Researcher: The target is a UPF0033 domain-containing protein from Alphaproteobacteria: MTARHRHFLDATGLVCPLPVLRARKVLQHMPEGAMLCITVTDDKAPRDFEDFCRDGGHKLESVTPVMDGIEIVILCGPKPPEEKEIAR

The starting nanobody, numbered sequentially along its chain, is: QVQLVESGGGSVQAGGSLRLSCAASGSISKVIMDGWYRQAPGKQRELVAAILWNGNTNYADFVKGRFTISRDNAKNTVYLQMNSLKPEDTAVYYCKALVRLASRGGRAATYWGQGTQVTVSS

The two are predicted to dock like this:
Amino acid sequence: MTARHRHFLDATGLVCPLPVLRARKVLQHMPEGAMLCITVTDDKAPRDFEDFCRDGGHKLESVTPVMDGIEIVILCGPKPPEEKEIAR
Amino acid sequence: QVQLVESGGGSVQAGGSLRLSCAASGSISKVIMDGWYRQAPGKQRELVAAILWNGNTNYADFVKGRFTISRDNAKNTVYLQMNSLKPEDTAVYYCKALVRLASRGGRAATYWGQGTQVTVSS
């Protein structure tokens, strides 16, 4: 079975809202089910990503300490709710 | 501006226990992450355990439940309880902290301790 393909984003040194904005751009080009591994150093980023994932239909898989900061792993979900509001 | 002070290292027989402490002092707004790393002679420094401000942890596979990381937020101190020690755990153990500095708009910065020797004899 297909292993989840991991994409990586280095957002160390960035402060809110930049880590989420960068991640949103990357996720737009990712297939559903792929994983994005983001490294951050801003302690507000995990909460920002919780809100982002909830609003955008992504799944926050983990928030763990790593060598160079905090690793946030997101499972790419379906299109954001805003796209669902667009009339056909 | 921030200083990390390690303590608790020493010599112990295999099967024994040690508790490492690392106290952070200085102009600190928040300790974001603490970690313990180790380096044996001729080897690269490797993660042992790390903990975030929210309690989330990460342990190296070789720990296999023998070590527990914890922290006292009031004292800005991180601990590593090491049980069932083996000779291969012999190394210099380093504390690392990712810290938000107390200055306005403070940025995060990484600090390392000086290291404390842990020696486990057969």

Modeller: Every structure and every change in binding described here is a prediction, not a measurement.

Researcher: What do Ile32→Lys in CDR1 and Trp53→His in CDR2 do together?

Modeller: Predicted affinity falls sharply. Ile32 rests against the target's Asp43 and Trp53 against its Pro46, but the variant cannot be placed reliably. Both substitutions trade hydrophobic surface for polarity, and either could be responsible.

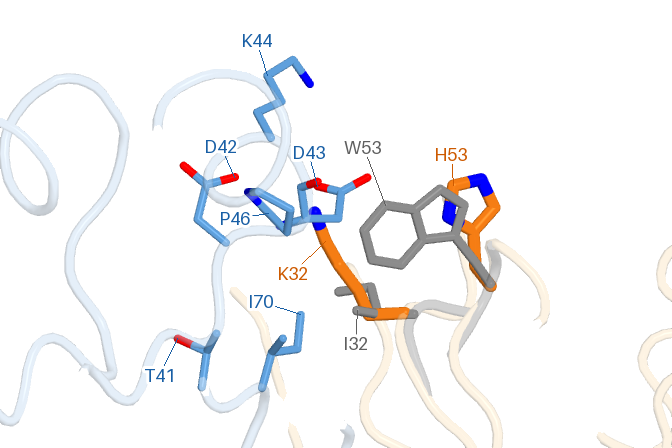
Ile32→Lys and Trp53→His on the baseline pose near target Asp43 and Pro46, with old side chains gray, new ones orange and target residues blue. The close-ups each come from a single predicted structure, whose polar contacts are dashed; the text follows the consensus of the predictions, so the two can differ.

Researcher: And Ala108→Pro, in CDR3?

Modeller: This variant is far superior by the score and becomes the baseline. Alanine only grazes the target's Thr41, whereas proline sits against it, and the binder's Trp53 gains contact with target Asp43. The ring probably fills space and may also stiffen the loop.

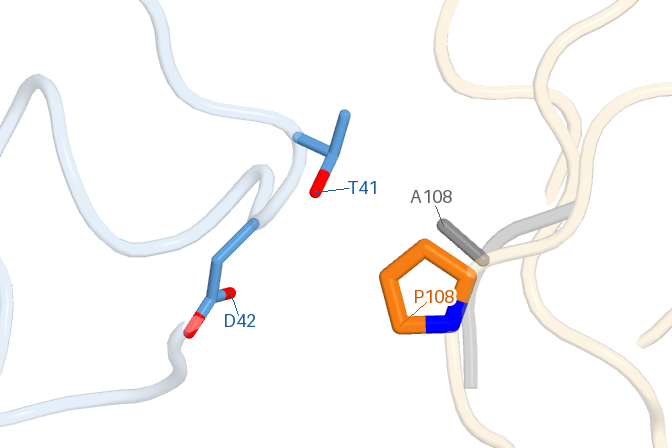
Ala108→Pro beside target Thr41 and Asp42.

Researcher: What about Lys96→Arg with Leu98→Phe, also in CDR3?

Modeller: Predicted affinity drops steeply. In the baseline, Lys96 hydrogen-bonds to the backbone of target Met67, and Leu98 lies against target Thr41. The variant has no dependable pose; one or both larger side chains may not fit.

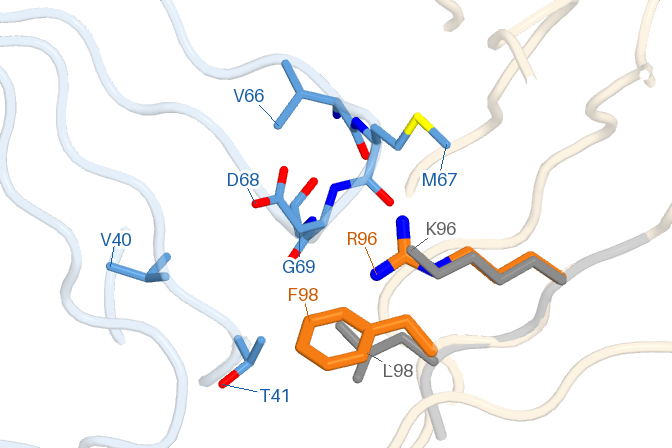
Lys96→Arg and Leu98→Phe on the baseline pose near target Thr41 and Met67.

Researcher: How does Trp53→Tyr fare?

Modeller: It is inferior by the score, so tryptophan stays. The indole covers the target's Asp43, Pro46 and Ile70, while tyrosine only brushes them. Target Thr64 also switches partners, from the binder's Leu52 to Asn58. In this setting, the smaller ring seems to lose packing without compensation.

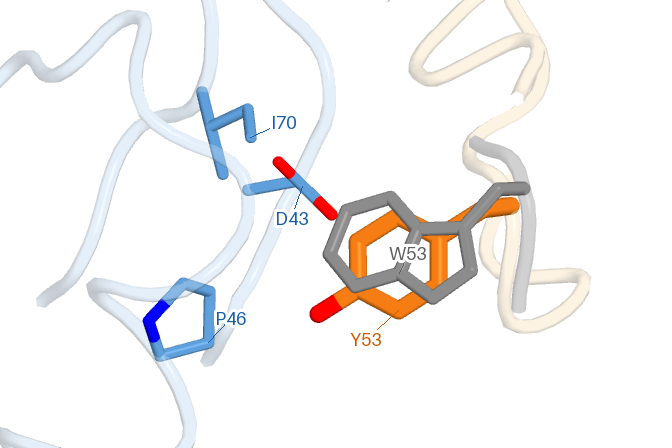
Trp53→Tyr near target Asp43, Pro46 and Ile70.

Researcher: Suppose CDR2 takes Asn56→Leu and Thr57→Val.

Modeller: Predicted affinity falls. Asn56 hydrogen-bonds to the backbone of target Val63, which leucine's side chain cannot do, and position 57 scarcely reaches target Pro65 either way. The lost bond is a plausible cost, although the binder's Tyr37 gains one to the backbone of target Met67.

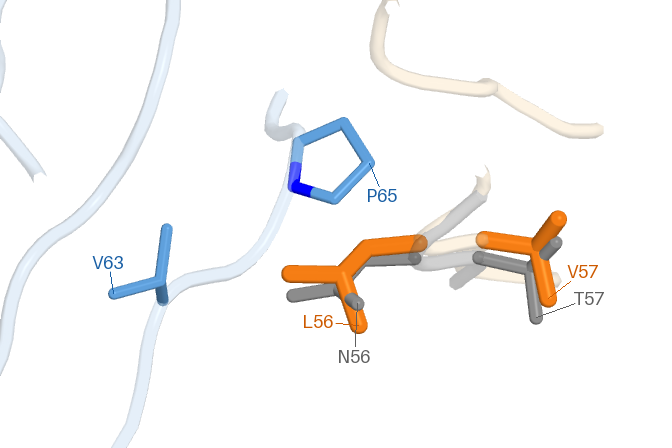
Asn56→Leu and Thr57→Val near target Val63 and Pro65.

Researcher: What happens with Ile32→Phe and Leu52→Phe?

Modeller: The pair is far inferior by the score. Ile32 meets target Asp43, while Leu52, in CDR2, nestles among the target's Val63, Thr64, Pro65 and Ile70. With two aromatic rings there, no convincing complex emerges, perhaps because of crowding.

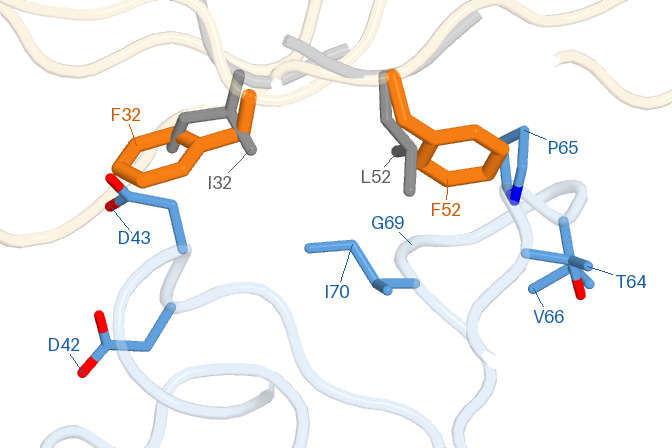
Ile32→Phe and Leu52→Phe on the baseline pose near target Asp43, Pro65 and Ile70.

Researcher: And Ala50→Val, in CDR2?

Modeller: Predicted affinity falls a long way. Both residues contact target Pro65. Elsewhere, the binder's Tyr37 and Leu47 gain contacts with target Met67, and Leu52 loses target Thr64. These changes hardly explain so large a drop, though the branched side chain may be too bulky.

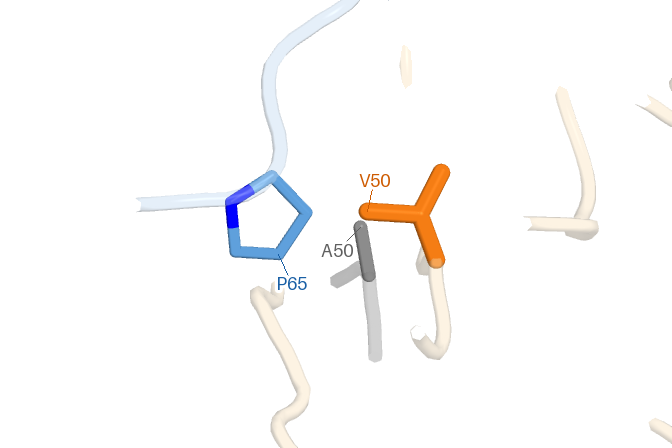
Ala50→Val against target Pro65.

Researcher: What about Ala50→Met with Ile51→Ser?

Modeller: That variant is much inferior by the score. Ala50 sits against target Pro65, which Ile51 only skims, and the new pose is uncertain. Limited room at position 50 would fit the valine result, but serine might also weaken the nanobody's core.

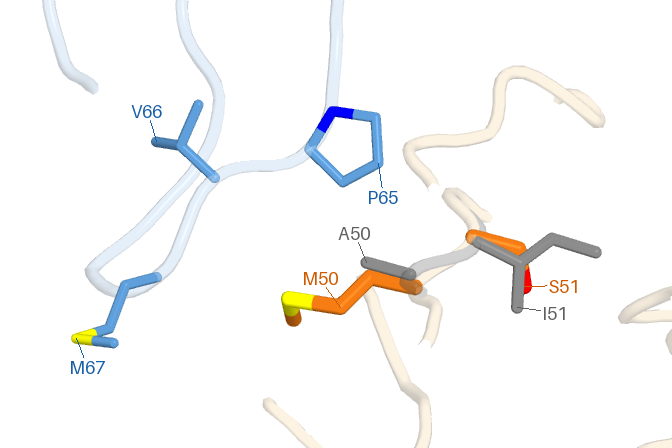
Ala50→Met and Ile51→Ser near target Pro65, Val66 and Met67.

Researcher: How do Leu52→Val and Thr57→Glu compare with the baseline?

Modeller: Predicted affinity is far lower. The shorter valine keeps the target's Pro65 and Ile70 but loses its Val63 and Thr64, and the binder's Trp53 leaves target Pro46. Glutamate, like threonine, makes little contact. Looser packing or added negative charge near an acidic site could each contribute.

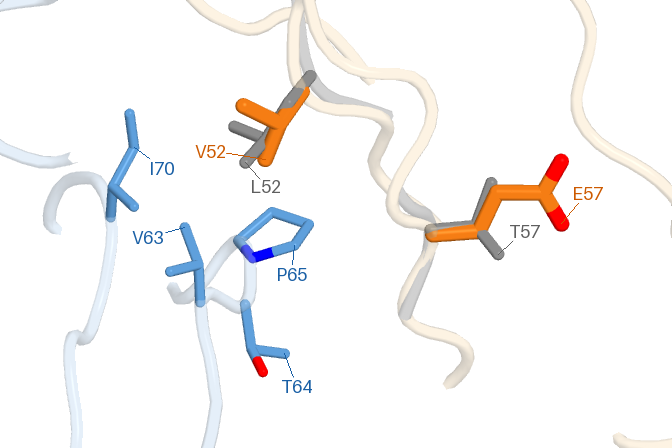
Leu52→Val and Thr57→Glu near target Val63, Thr64, Pro65 and Ile70.

Researcher: What if Leu98→Phe comes with Pro108→Leu?

Modeller: Predicted affinity plunges. Both original residues lean on target Thr41, and the variant finds no trustworthy placement. Two larger side chains may overfill that spot. Phe98 has now appeared in two much poorer variants, though never alone.

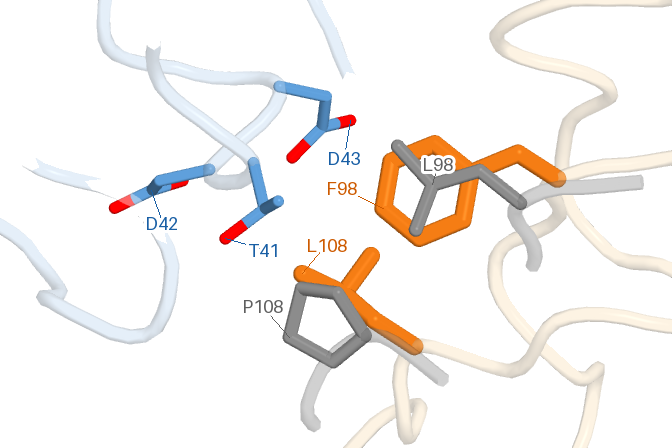
Leu98→Phe and Pro108→Leu near target Thr41, Asp42 and Asp43.

Researcher: And Met33→Gln with Asp34→Met, in CDR1?

Modeller: Predicted affinity rises, and both enter the baseline. Met33 lies against the target's Pro65 and Gly69; glutamine keeps the Pro65 contact and hydrogen-bonds to the Gly69 backbone. The binder's Asn58 also picks up target Thr64. Position 34 has no lasting target contact before or after, but losing its charge could matter, so the new bond cannot take sole credit.

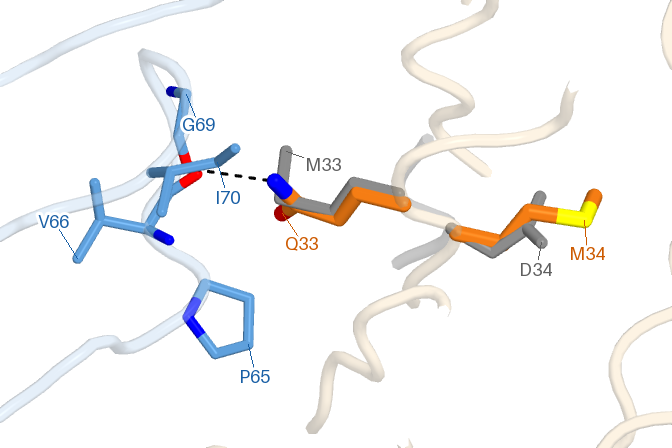
Met33→Gln and Asp34→Met near target Pro65, Val66 and Gly69.

Researcher: What does Val31→Ile do in the same loop?

Modeller: Predicted affinity is essentially unchanged, and valine stays. Neither residue consistently touches the target, so the extra carbon presumably has little to act on.

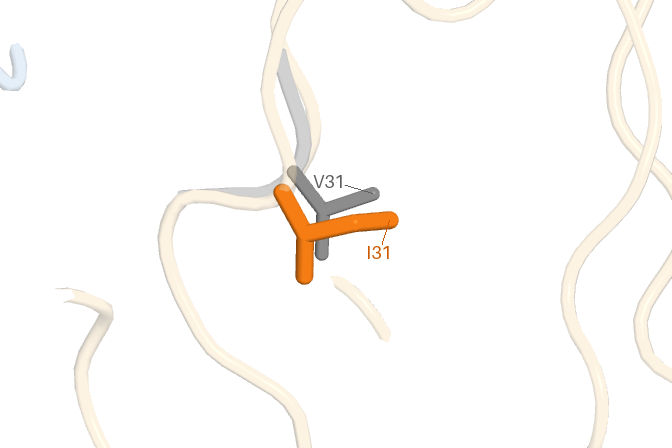
Val31→Ile, with no target residue close enough to be drawn.

Researcher: What about Trp53→Tyr now, with Thr110→Ser in CDR3?

Modeller: This variant is superior by the score and becomes the baseline. Tyrosine gives up the target's Pro46 and Ile70 but stays against Asp43 and hydrogen-bonds to its backbone. The binder's Gln33 gains a bond to the backbone of target Val66 and contact with Gly69, while Leu52 loses target Val63. Position 110 makes no stable contact either way. Since tyrosine was unfavorable earlier, its value seems to depend on the altered CDR1, on Ser110, or on both.

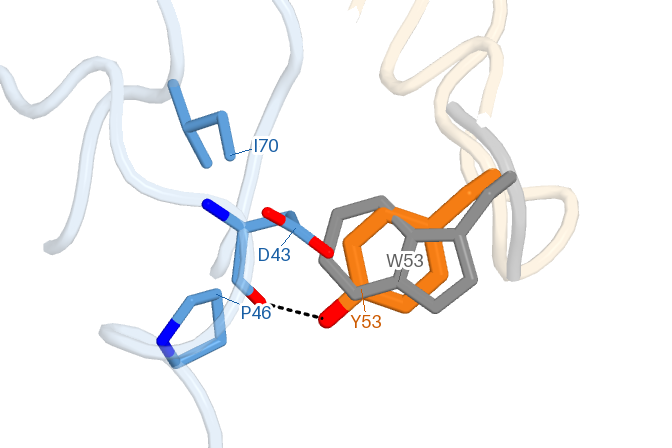
Trp53→Tyr near target Asp43, Pro46 and Ile70.

Researcher: How about Ile32→Thr with Tyr53→Arg?

Modeller: Predicted affinity falls heavily. Threonine keeps target Asp43 but loses target Ile70. Arginine replaces tyrosine's backbone bond with a salt bridge to Asp43, yet the pose moves and the binder's Lys30 loses its own bridge to that residue. The new charge pair appears to displace an existing one.

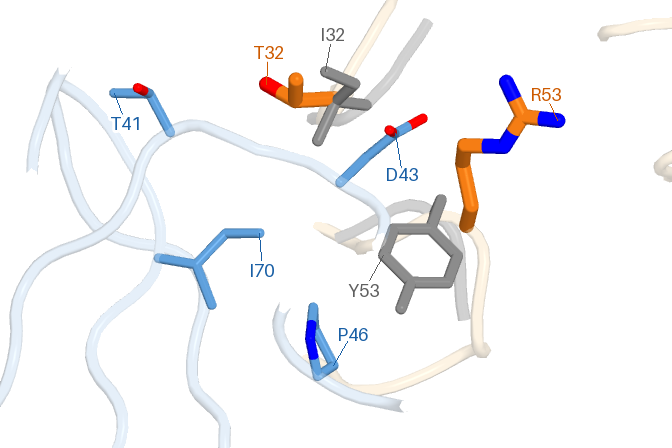
Ile32→Thr and Tyr53→Arg near target Asp43, Pro46 and Ile70.

Researcher: And Leu52→Glu alone?

Modeller: It is far inferior by the score. Leucine covers the target's Pro65 and Ile70, and with glutamate the binder has no credible pose. Burying a carboxylate against those nonpolar side chains is probably costly.

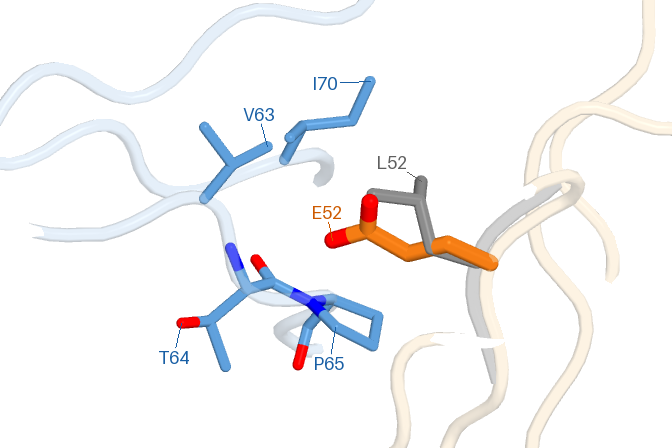
Leu52→Glu on the baseline pose near target Pro65 and Ile70.

Researcher: What comes of Pro108→Asn?

Modeller: Predicted affinity holds about level, so proline stays. Instead of resting on target Thr41, asparagine hydrogen-bonds to its backbone and to target Asp43, while the binder's Arg100 loses its salt bridge to target Asp42. Gains and losses seem to cancel, suggesting that proline's rigidity is not essential.

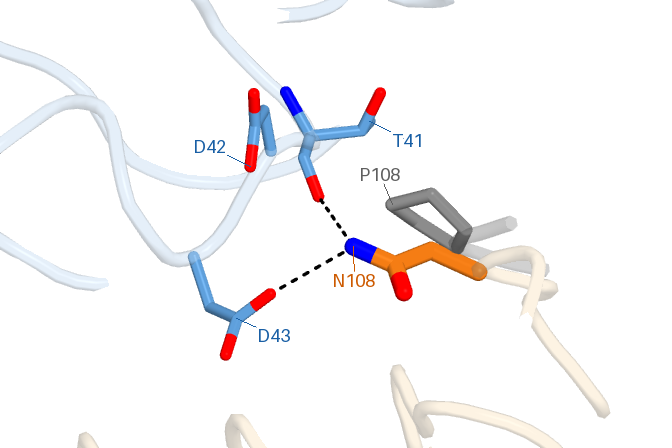
Pro108→Asn near target Thr41, Asp42 and Asp43.

Researcher: And Gln33→Trp?

Modeller: Predicted affinity drops greatly. Tryptophan retains target Pro65 but loses glutamine's bonds to the backbone of target Val66 and Gly69. The binder's Tyr37 and Tyr53 lose their hydrogen bonds to the target too, and Leu98 leaves target Thr41. The bulky ring probably disturbs the wider fit.

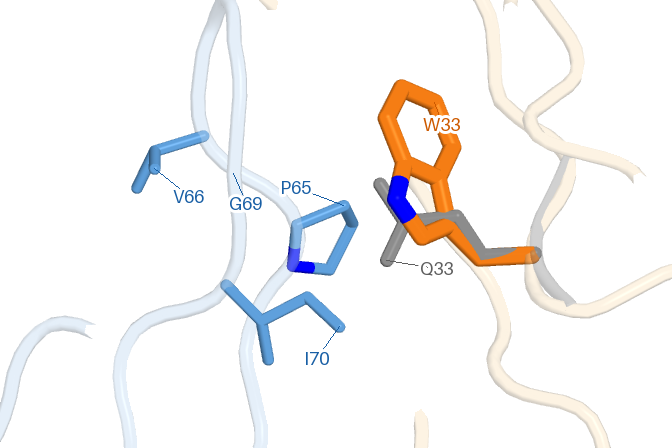
Gln33→Trp near target Pro65, Val66 and Gly69, with the old binder laid onto the new pose.

Researcher: What do Tyr53→Phe and Asn58→Leu do in CDR2?

Modeller: They are much inferior by the score. Phenylalanine touches the target's Asp43 and Pro46 but lacks the hydroxyl for bonding. Leucine keeps target Pro65, losing asparagine's bond to its backbone and the contact with target Thr64. The binder's Tyr37 also loses its bond to target Met67. Nonpolar contact apparently cannot replace these bonds, though each substitution's share is unknown.

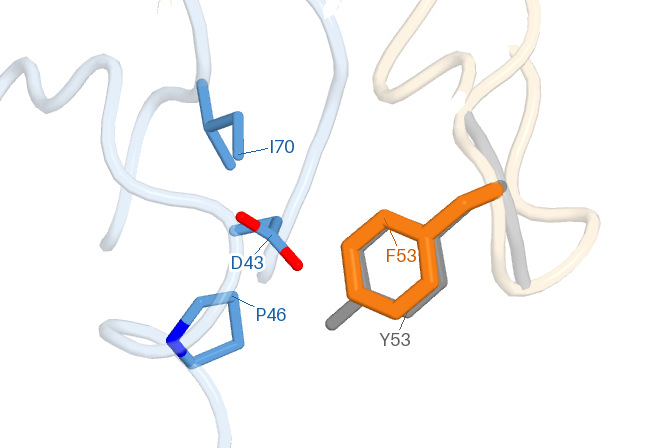
Tyr53→Phe near target Asp43, Pro46 and Ile70.

Researcher: And Tyr53→Trp with Pro108→Leu?

Modeller: Predicted affinity falls substantially. Tyr53 bonds to target Asp43 and Pro108 rests on target Thr41, but the variant's pose is unresolved. Tryptophan served in earlier baselines, so leucine is the likelier cause, although it is never tested alone.

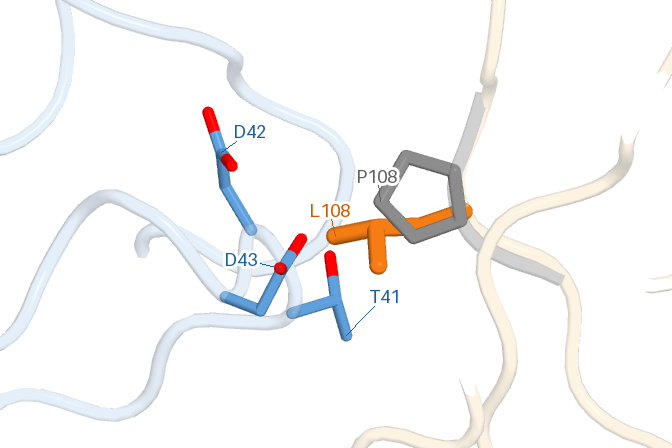
Pro108→Leu on the baseline pose near target Thr41, Asp42 and Asp43.

Researcher: Which design is best overall?

Modeller: The one carrying Met33→Gln, Asp34→Met, Trp53→Tyr, Ala108→Pro and Thr110→Ser. Its predicted affinity is far above the starting design's, and its interface is modelled with confidence.

Its sequence is: QVQLVESGGGSVQAGGSLRLSCAASGSISKVIQMGWYRQAPGKQRELVAAILYNGNTNYADFVKGRFTISRDNAKNTVYLQMNSLKPEDTAVYYCKALVRLASRGGRPASYWGQGTQVTVSS

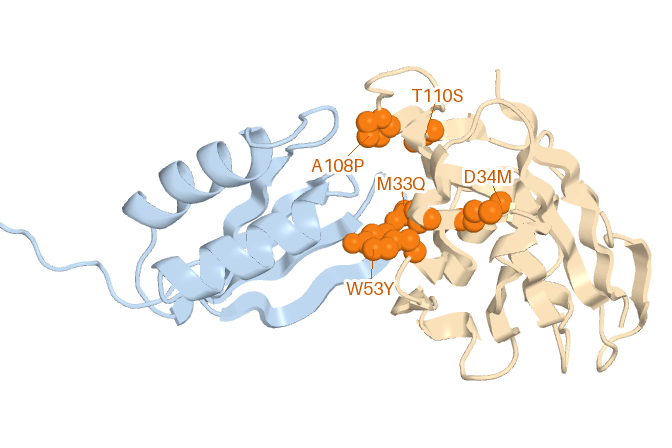
The final complex, with the target pale blue, the binder pale orange and side chains that differ from the start as orange spheres.

Researcher: So what does this target want from a binder?

Modeller: Along the target's stretch from Val63 to Ile70, the predictions favor hydrogen bonds to the backbone, supplied by the binder's Gln33, Tyr37, Asn56, Asn58 and Lys96. Between those bonds they favor closely fitting nonpolar residues: a small Ala50 against target Pro65, Leu52 across Pro65 and Ile70, Ile32 reaching Ile70, and framework Trp112 against Met67.

At the target's acidic loop, the binder's Lys30 pairs with Asp43 and Arg100 with both Asp42 and Asp43, while Tyr53 bonds to the Asp43 backbone, given suitable surroundings. Target Thr41 is met by the binder's Leu98 and by proline or asparagine at 108.

The predictions disfavor extra bulk at binder position 50, tryptophan at 33 and negative charge at 52. Less certainly, because these come in pairs, they argue against replacing Ile32, swapping either bonding asparagine for leucine, and introducing Phe98 or Leu108.